Side-chain replacements in a minibinder against a Copia-like domain

The target is a retrotransposon Copia-like N-terminal domain-containing protein from rosids.

Target sequence: MSGENFINSIVRFNGKNYASWEFQFRMYVKGKELWGHVDGSSTAPTDPKELSSWEGKDAKIASWLLSSVEPHMVNNIRGFTTVKQMWDYLRRIYYQHNSARKFQLKLDIGNYR

Starting binder: SRNEEAIRLLERLLEEAEEVEASGAGGPDLEFFRDLLREEIAQFRAALEEVEGDPEKEEALFRRARRHYDLMRFRFEVLLKEIEREEAAQ

The two are predicted to dock like this:
Amino acid sequence: MSGENFINSIVRFNGKNYASWEFQFRMYVKGKELWGHVDGSSTAPTDPKELSSWEGKDAKIASWLLSSVEPHMVNNIRGFTTVKQMWDYLRRIYYQHNSARKFQLKLDIGNYR
Amino acid sequence: SRNEEAIRLLERLLEEAEEVEASGAGGPDLEFFRDLLREEIAQFRAALEEVEGDPEKEEALFRRARRHYDLMRFRFEVLLKEIEREEAAQ
């Protein structure tokens, strides 16, 4: 079971649509005011109470990321302990720096629910 | 038709995005949003032609177009908030 709002917000990453998936995931997480976990600007605090809260948010974002990728990719990333590690791994593998990034965009009308 | 109405909502959203860019507030994310939305509208228009005369497919396309509008509206609002934050930080 996944949150209805998140599933409605993103097309699942299939290994070929990184640019579109990356944009959609980033917009969703920024809309929830949690992007600092993903880009690293929000670091794990040292106070135990604050750490517990931070870890809960990080796990929530990680669950969003894991549910937003095709099942065959989950095993490659579920072993990381933070969402930043998952994000950085995917970016390292799939980010295309050049103009080809612009032309990877596709609407897959059949993937929405 | 319902599908034409739904697609026109997406087209109006594209116009809103273009107006923001014309005001000088654009950036790489808004440029990406505009390009994505323009491509998606073209795909919805092509799909509308393909499904004409098939009520089940017309209904499915309508639901997808309306949902897509809601998603793109949400993303546009996030972009607008980020632009506001950037301006306030200057």

All structures and binding effects here are predicted by computer, not measured.

What does R64I do in the binder's third helix? Predicted affinity decreases. The arginine only grazes target Y112, and the variant cannot be placed reliably on the target. So light a contact does not explain the loss, though the site may prefer a long polar side chain to a branched hydrocarbon.

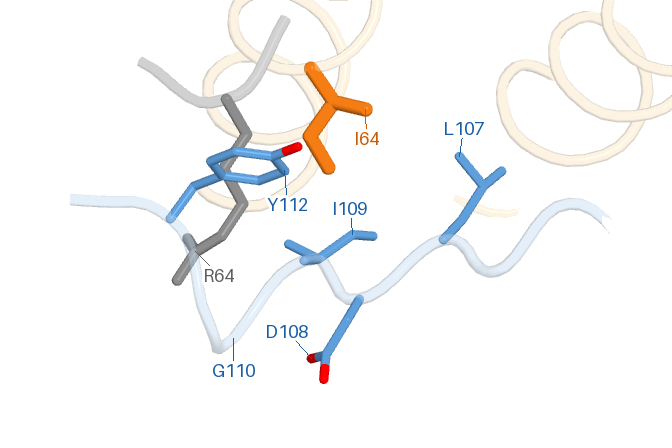
R64I near target L107, D108, I109 and Y112, with the old side chain gray, the new one orange and target residues blue. The close-ups each come from a single predicted structure, whose polar contacts are dashed; the text counts only contacts that most of the models share.

How does F32L/F74W/R75K fare? It ranks lower than the starting design. Binder F32 originally rests against target A19, F23 and L105, binder F74 against target G31, and binder R75 against target M27 and Q24, hydrogen bonding to the latter. The variant has no dependable binding geometry. Losing one ring, enlarging another or shortening the hydrogen-bond donor could each be responsible.

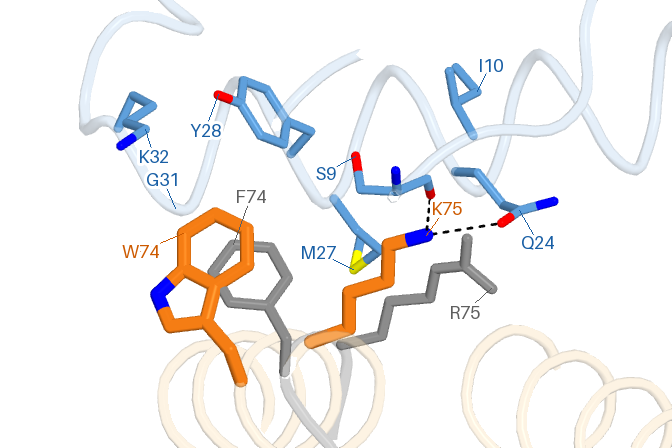
R75K and F74W beside target Q24, M27, Y28 and G31.

What follows from Q43K/E82Q? The pair is predicted to weaken binding. Binder Q43 lies against target L107 and hydrogen bonds to its backbone, while binder E82 forms a salt bridge with target K30. The new contacts are uncertain, but lysine may reproduce the amide's bond poorly, and glutamine lacks the charge for a salt bridge.

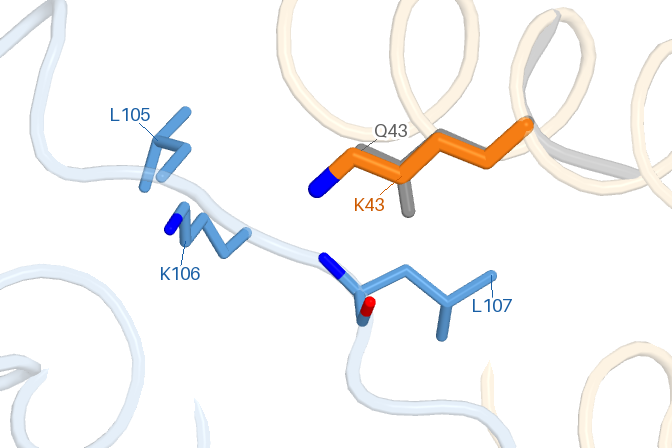
Q43K laid onto the earlier pose, near target L105, K106 and L107.

Where does F33M/L61M/R67W stand? The calculation disfavors it and finds no trustworthy pose. Binder F33 had packed against target F23, whereas binder L61 only brushed target I109, and binder R67 target N8 and Y112. Losing the aromatic pairing is a plausible cause, but the three effects cannot be separated.

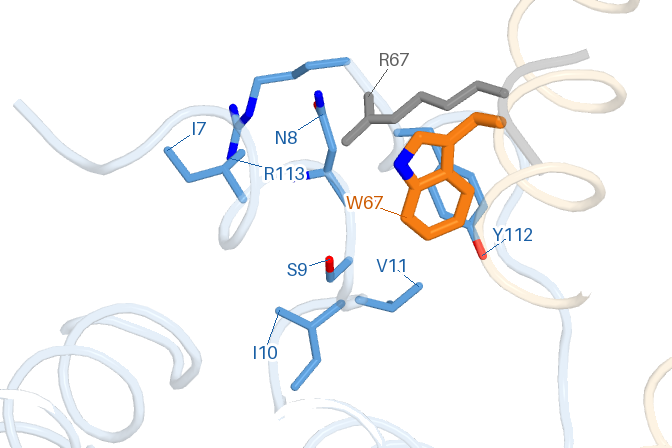
R67W laid onto the earlier pose, near target N8, S9 and Y112.

What happens with S23E/E40S? Predicted affinity rises, and this variant becomes the baseline. Binder position 23 has no steady target contact in either form. In the second helix, S40 packs against target L107 as the glutamate did. Removing a charge beside a leucine may help, although the contacts do not show which replacement matters.

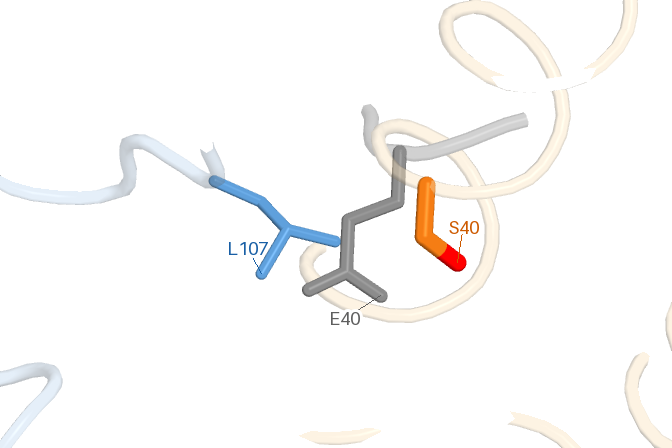
E40S beside target L107.

How does L36F/K81I compare? Predicted affinity falls sharply, leaving no reliable pose. Binder L36 sits against target F23 and L105, while binder K81 scarcely reaches target E33. A rigid ring may crowd the space that leucine fills, though the lost lysine could also contribute.

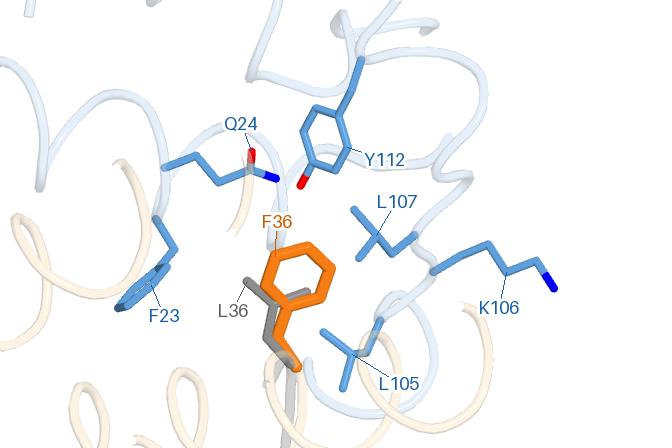
L36F laid onto the earlier pose, among target F23, Q24 and L105.

What is the effect of R2E/R67K? The variant ranks higher, and both replacements are kept. Binder position 2 makes no lasting target contact before or after, and binder K67 packs against target S9 just as arginine did. These contacts leave the gain unexplained.

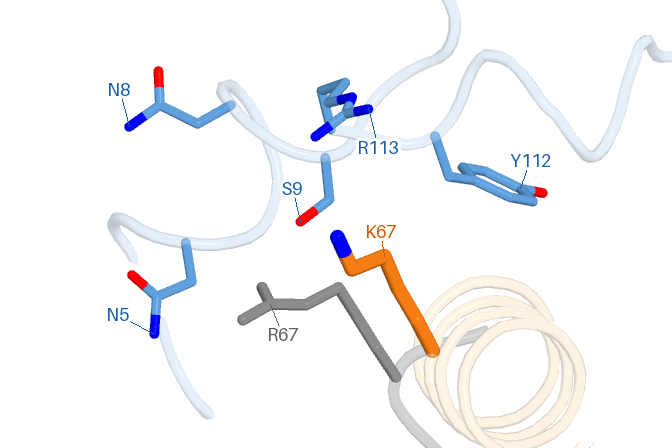
R67K near target N8, S9 and Y112.

What about R75L alone? It is predicted to strengthen binding and joins the baseline. Leucine gives up the hydrogen bond to target Q24 but keeps the packing against Q24 and M27. Binder V78 gains contact with target G31, while binder K67 loses target S9 and binder H68 loses target Y112. A compact nonpolar side chain probably suits the surface around target M27 because it avoids the cost of burying a charge.

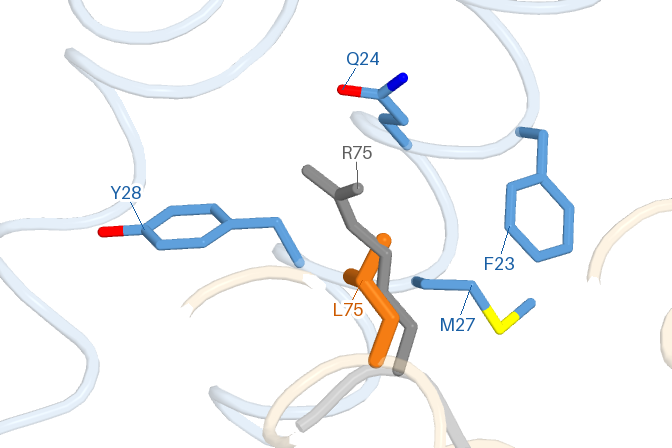
R75L among target F23, Q24, M27 and Y28.

What comes of D29Q/L36S? Predicted affinity decreases greatly. At binder position 29, a salt bridge to target R26 and packing against target F23 give way to a hydrogen bond with R26. Binder S36 merely grazes target L105, where leucine packed against both F23 and L105. New contacts with target M1 and G31 apparently cannot repay the lost charge pairing and hydrophobic packing.

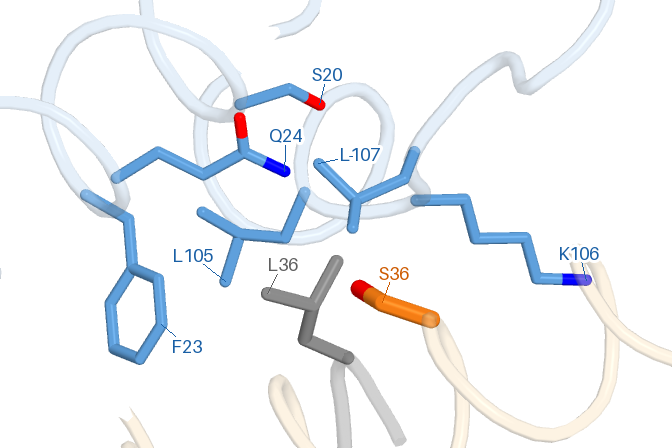
L36S near target F23, Q24 and L105.

How is E39P/F44Y/E82K judged? It is strongly disfavored by the calculation. Binder position 39 stops packing against target L105, positions 44 and 82 lose their faint contacts, and binder Q43 loses its hold on target L107. Proline may distort the second helix, and lysine at 82 may be repelled by target K30.

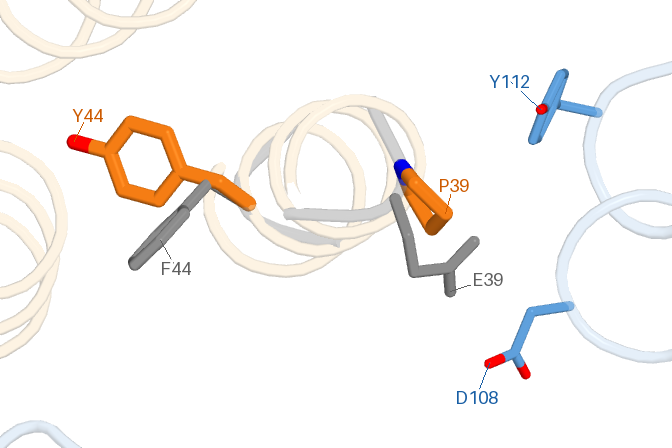
E39P and F44Y near target D108 and Y112, with the old binder laid onto the new pose.

What does L9E/S40Q bring? Predicted affinity is about unchanged, and the baseline stays. Binder position 9 has no steady target contact either way. Binder Q40 packs against target L107, which serine now hardly reaches, but the pair shows no net benefit.

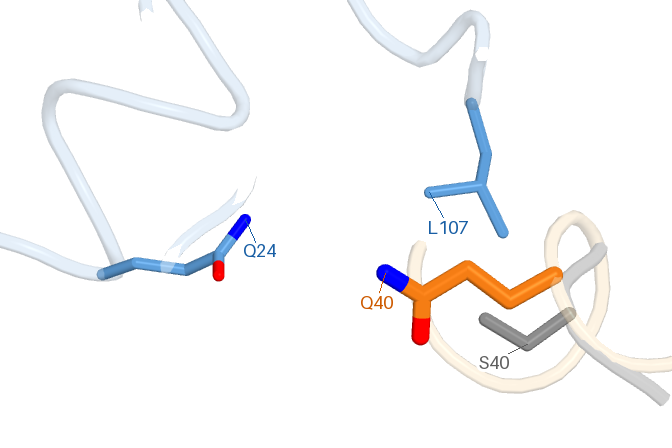
S40Q beside target Q24 and L107.

And D29M/L79Y/E82D? This variant ranks far lower and has no credible pose. Methionine cannot keep binder D29's salt bridge to target R26, tyrosine adds bulk where binder L79 meets target F23 and M27, and aspartate shortens a side chain that only just reaches target K30. Any of these could contribute.

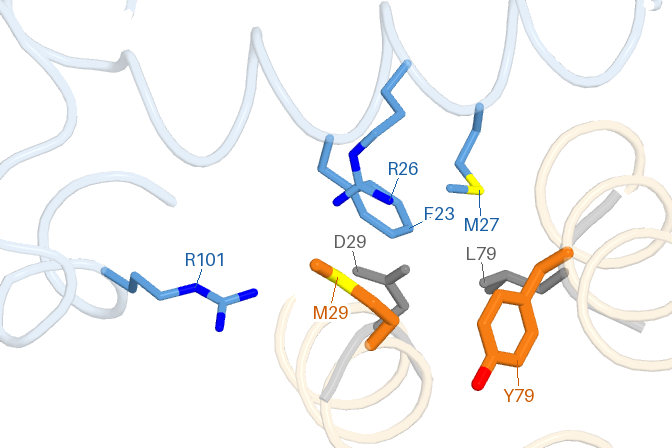
D29M and L79Y laid onto the earlier pose, near target F23, R26 and M27.

What results from F32E/L75Q? Predicted affinity falls steeply, and the new contacts cannot be assigned. Binder F32 had covered target A19, S20, F23, R101 and L105, and binder L75 lay against target Q24 and M27. Making both polar probably removes hydrophobic packing from two helices at once.

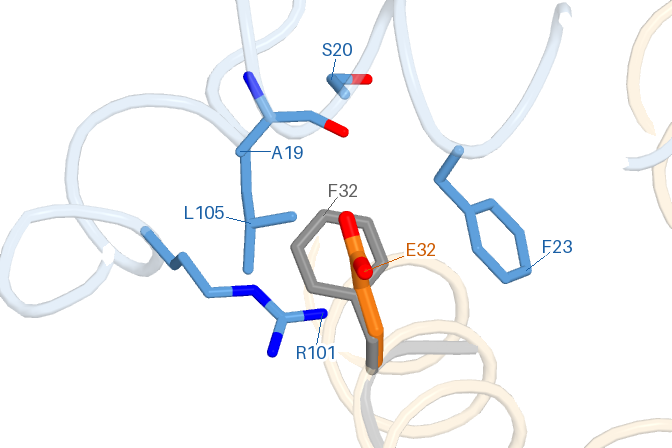
F32E laid onto the earlier pose, among target A19, S20, F23, R101 and L105.

How does G26A/V78S turn out? The calculation favors it, and both replacements carry forward. Binder S78 still packs against target M27 and hydrogen bonds to the backbone of M27 and G31. Binder F74 gains target G31 and K32, and binder L75 gains target Y28. Binder position 26 has no steady target contact, but alanine might stiffen its loop, so serine cannot be given the credit.

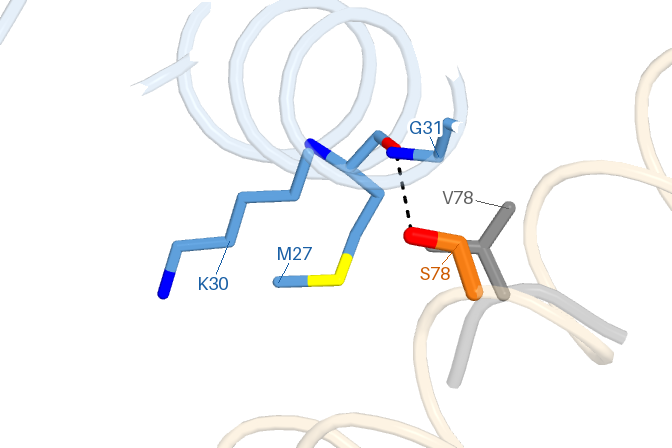
V78S beside target M27, K30 and G31.

Where does L36V/A60N/E82R land? It is predicted to weaken binding substantially, and the pose shifts. Binder L36 packed against target F23, Q24, F103 and L105, a patch the shorter valine only skims. Binder R82 touches target M27 and K30 but loses the salt bridge to K30, and binder position 60 makes no steady contact. Looser packing and like charges are both plausible causes.

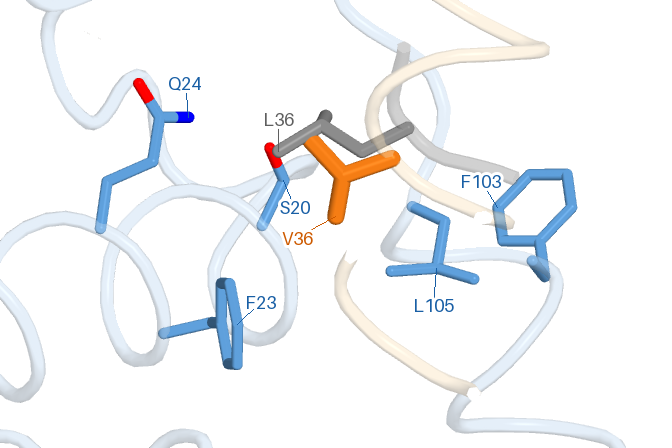
L36V among target S20, F23, Q24, F103 and L105.

What does K57A do by itself? The variant ranks about level with the baseline and is not kept. The binder's lysine has no steady target contact, and alanine only brushes target Y112.

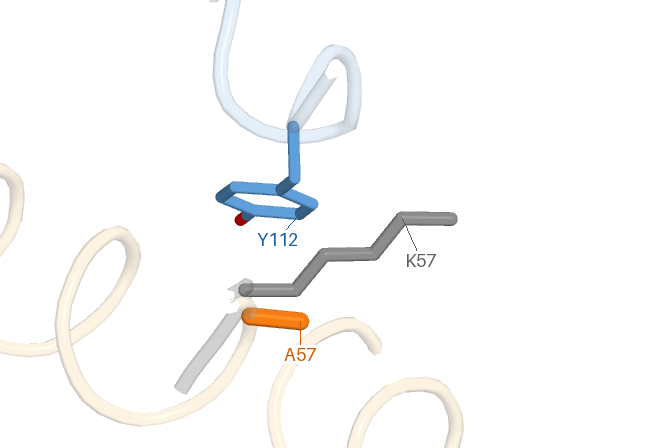
K57A near target Y112.

What about K57A/E58R/S78V? Predicted affinity increases, and all three enter the baseline. Binder V78 trades serine's backbone hydrogen bonds for packing across target M27, K30 and G31. Binder A57 grazes target Y112, and binder R58 has no steady partner. Binder R64 and K67 gain hydrogen bonds to target S9, while some contacts with target F6 and K32 disappear. Since K57A alone is neutral, the gain likely involves the other two, and serine at 78 is evidently dispensable.

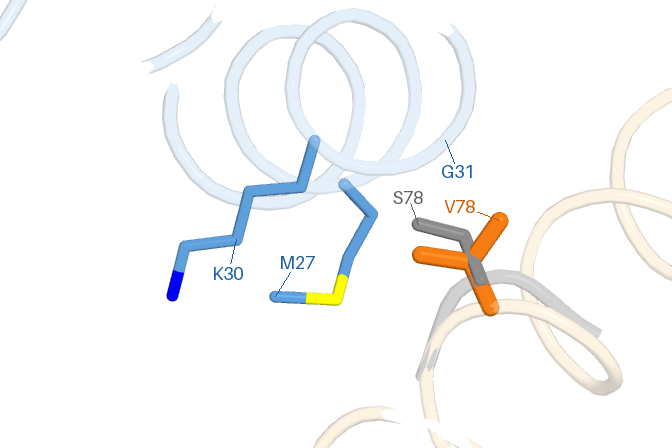
S78V beside target M27, K30 and G31.

How does R64L/D70M fare? It ranks much lower. Binder L64 packs against target I109 and binder M70 against target F6, but arginine's salt bridge to target D108 and hydrogen bond to the target S9 backbone are gone, as is binder K67's bond to S9. Together with R64I, this suggests that hydrocarbon is a poor substitute for arginine here.

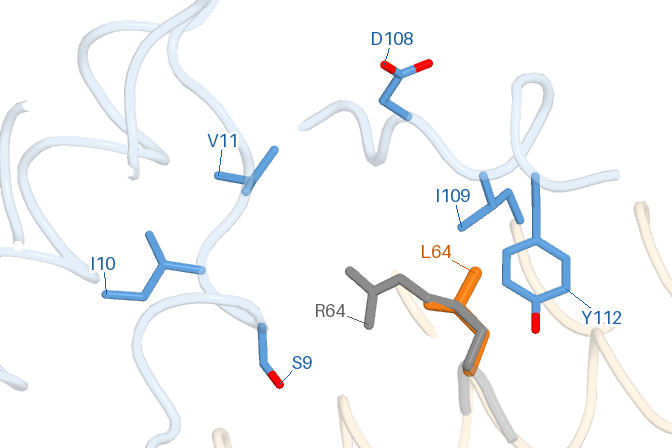
R64L near target S9, D108, I109 and Y112.

The best design overall is the baseline reached with K57A/E58R/S78V. It ranks far higher than the start, has a confidently predicted interface, and carries R2E/S23E/G26A/E40S/K57A/E58R/R67K/R75L.

Final binder: SENEEAIRLLERLLEEAEEVEAEGAAGPDLEFFRDLLRESIAQFRAALEEVEGDPEAREALFRRARKHYDLMRFLFEVLLKEIEREEAAQ

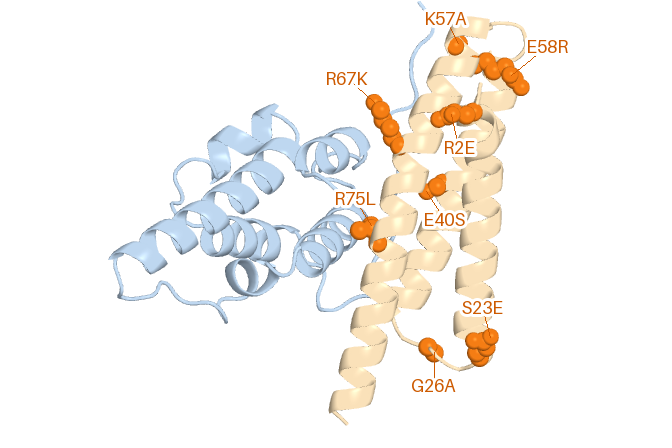
The final complex, with the target pale blue, the binder pale orange and side chains that differ from the start as orange spheres.

What does this target want from a binder? The predictions favor a hydrophobic face built from the second and third helices. Aromatic binder F32 and F33 and the leucine at 36 gather around target F23, while binder L75, V78 and L79 cover target M27. Leucine at 75 is the one gain isolated to a single replacement, and position 78 accepts either valine or serine. Around this core, the favored designs keep matched polar partners: binder D29 with target R26, binder E82 with target K30, binder R64 with target D108 and S9, and binder Q43 with the target backbone at L105 and L107.

The predictions disfavor variants that shrink or enlarge binder L36, make positions 32 and 75 polar together, put proline in the second helix, replace D29 or E82, or turn R64 hydrophobic. Most of these warnings come from combined replacements, so they apply less certainly to any one position.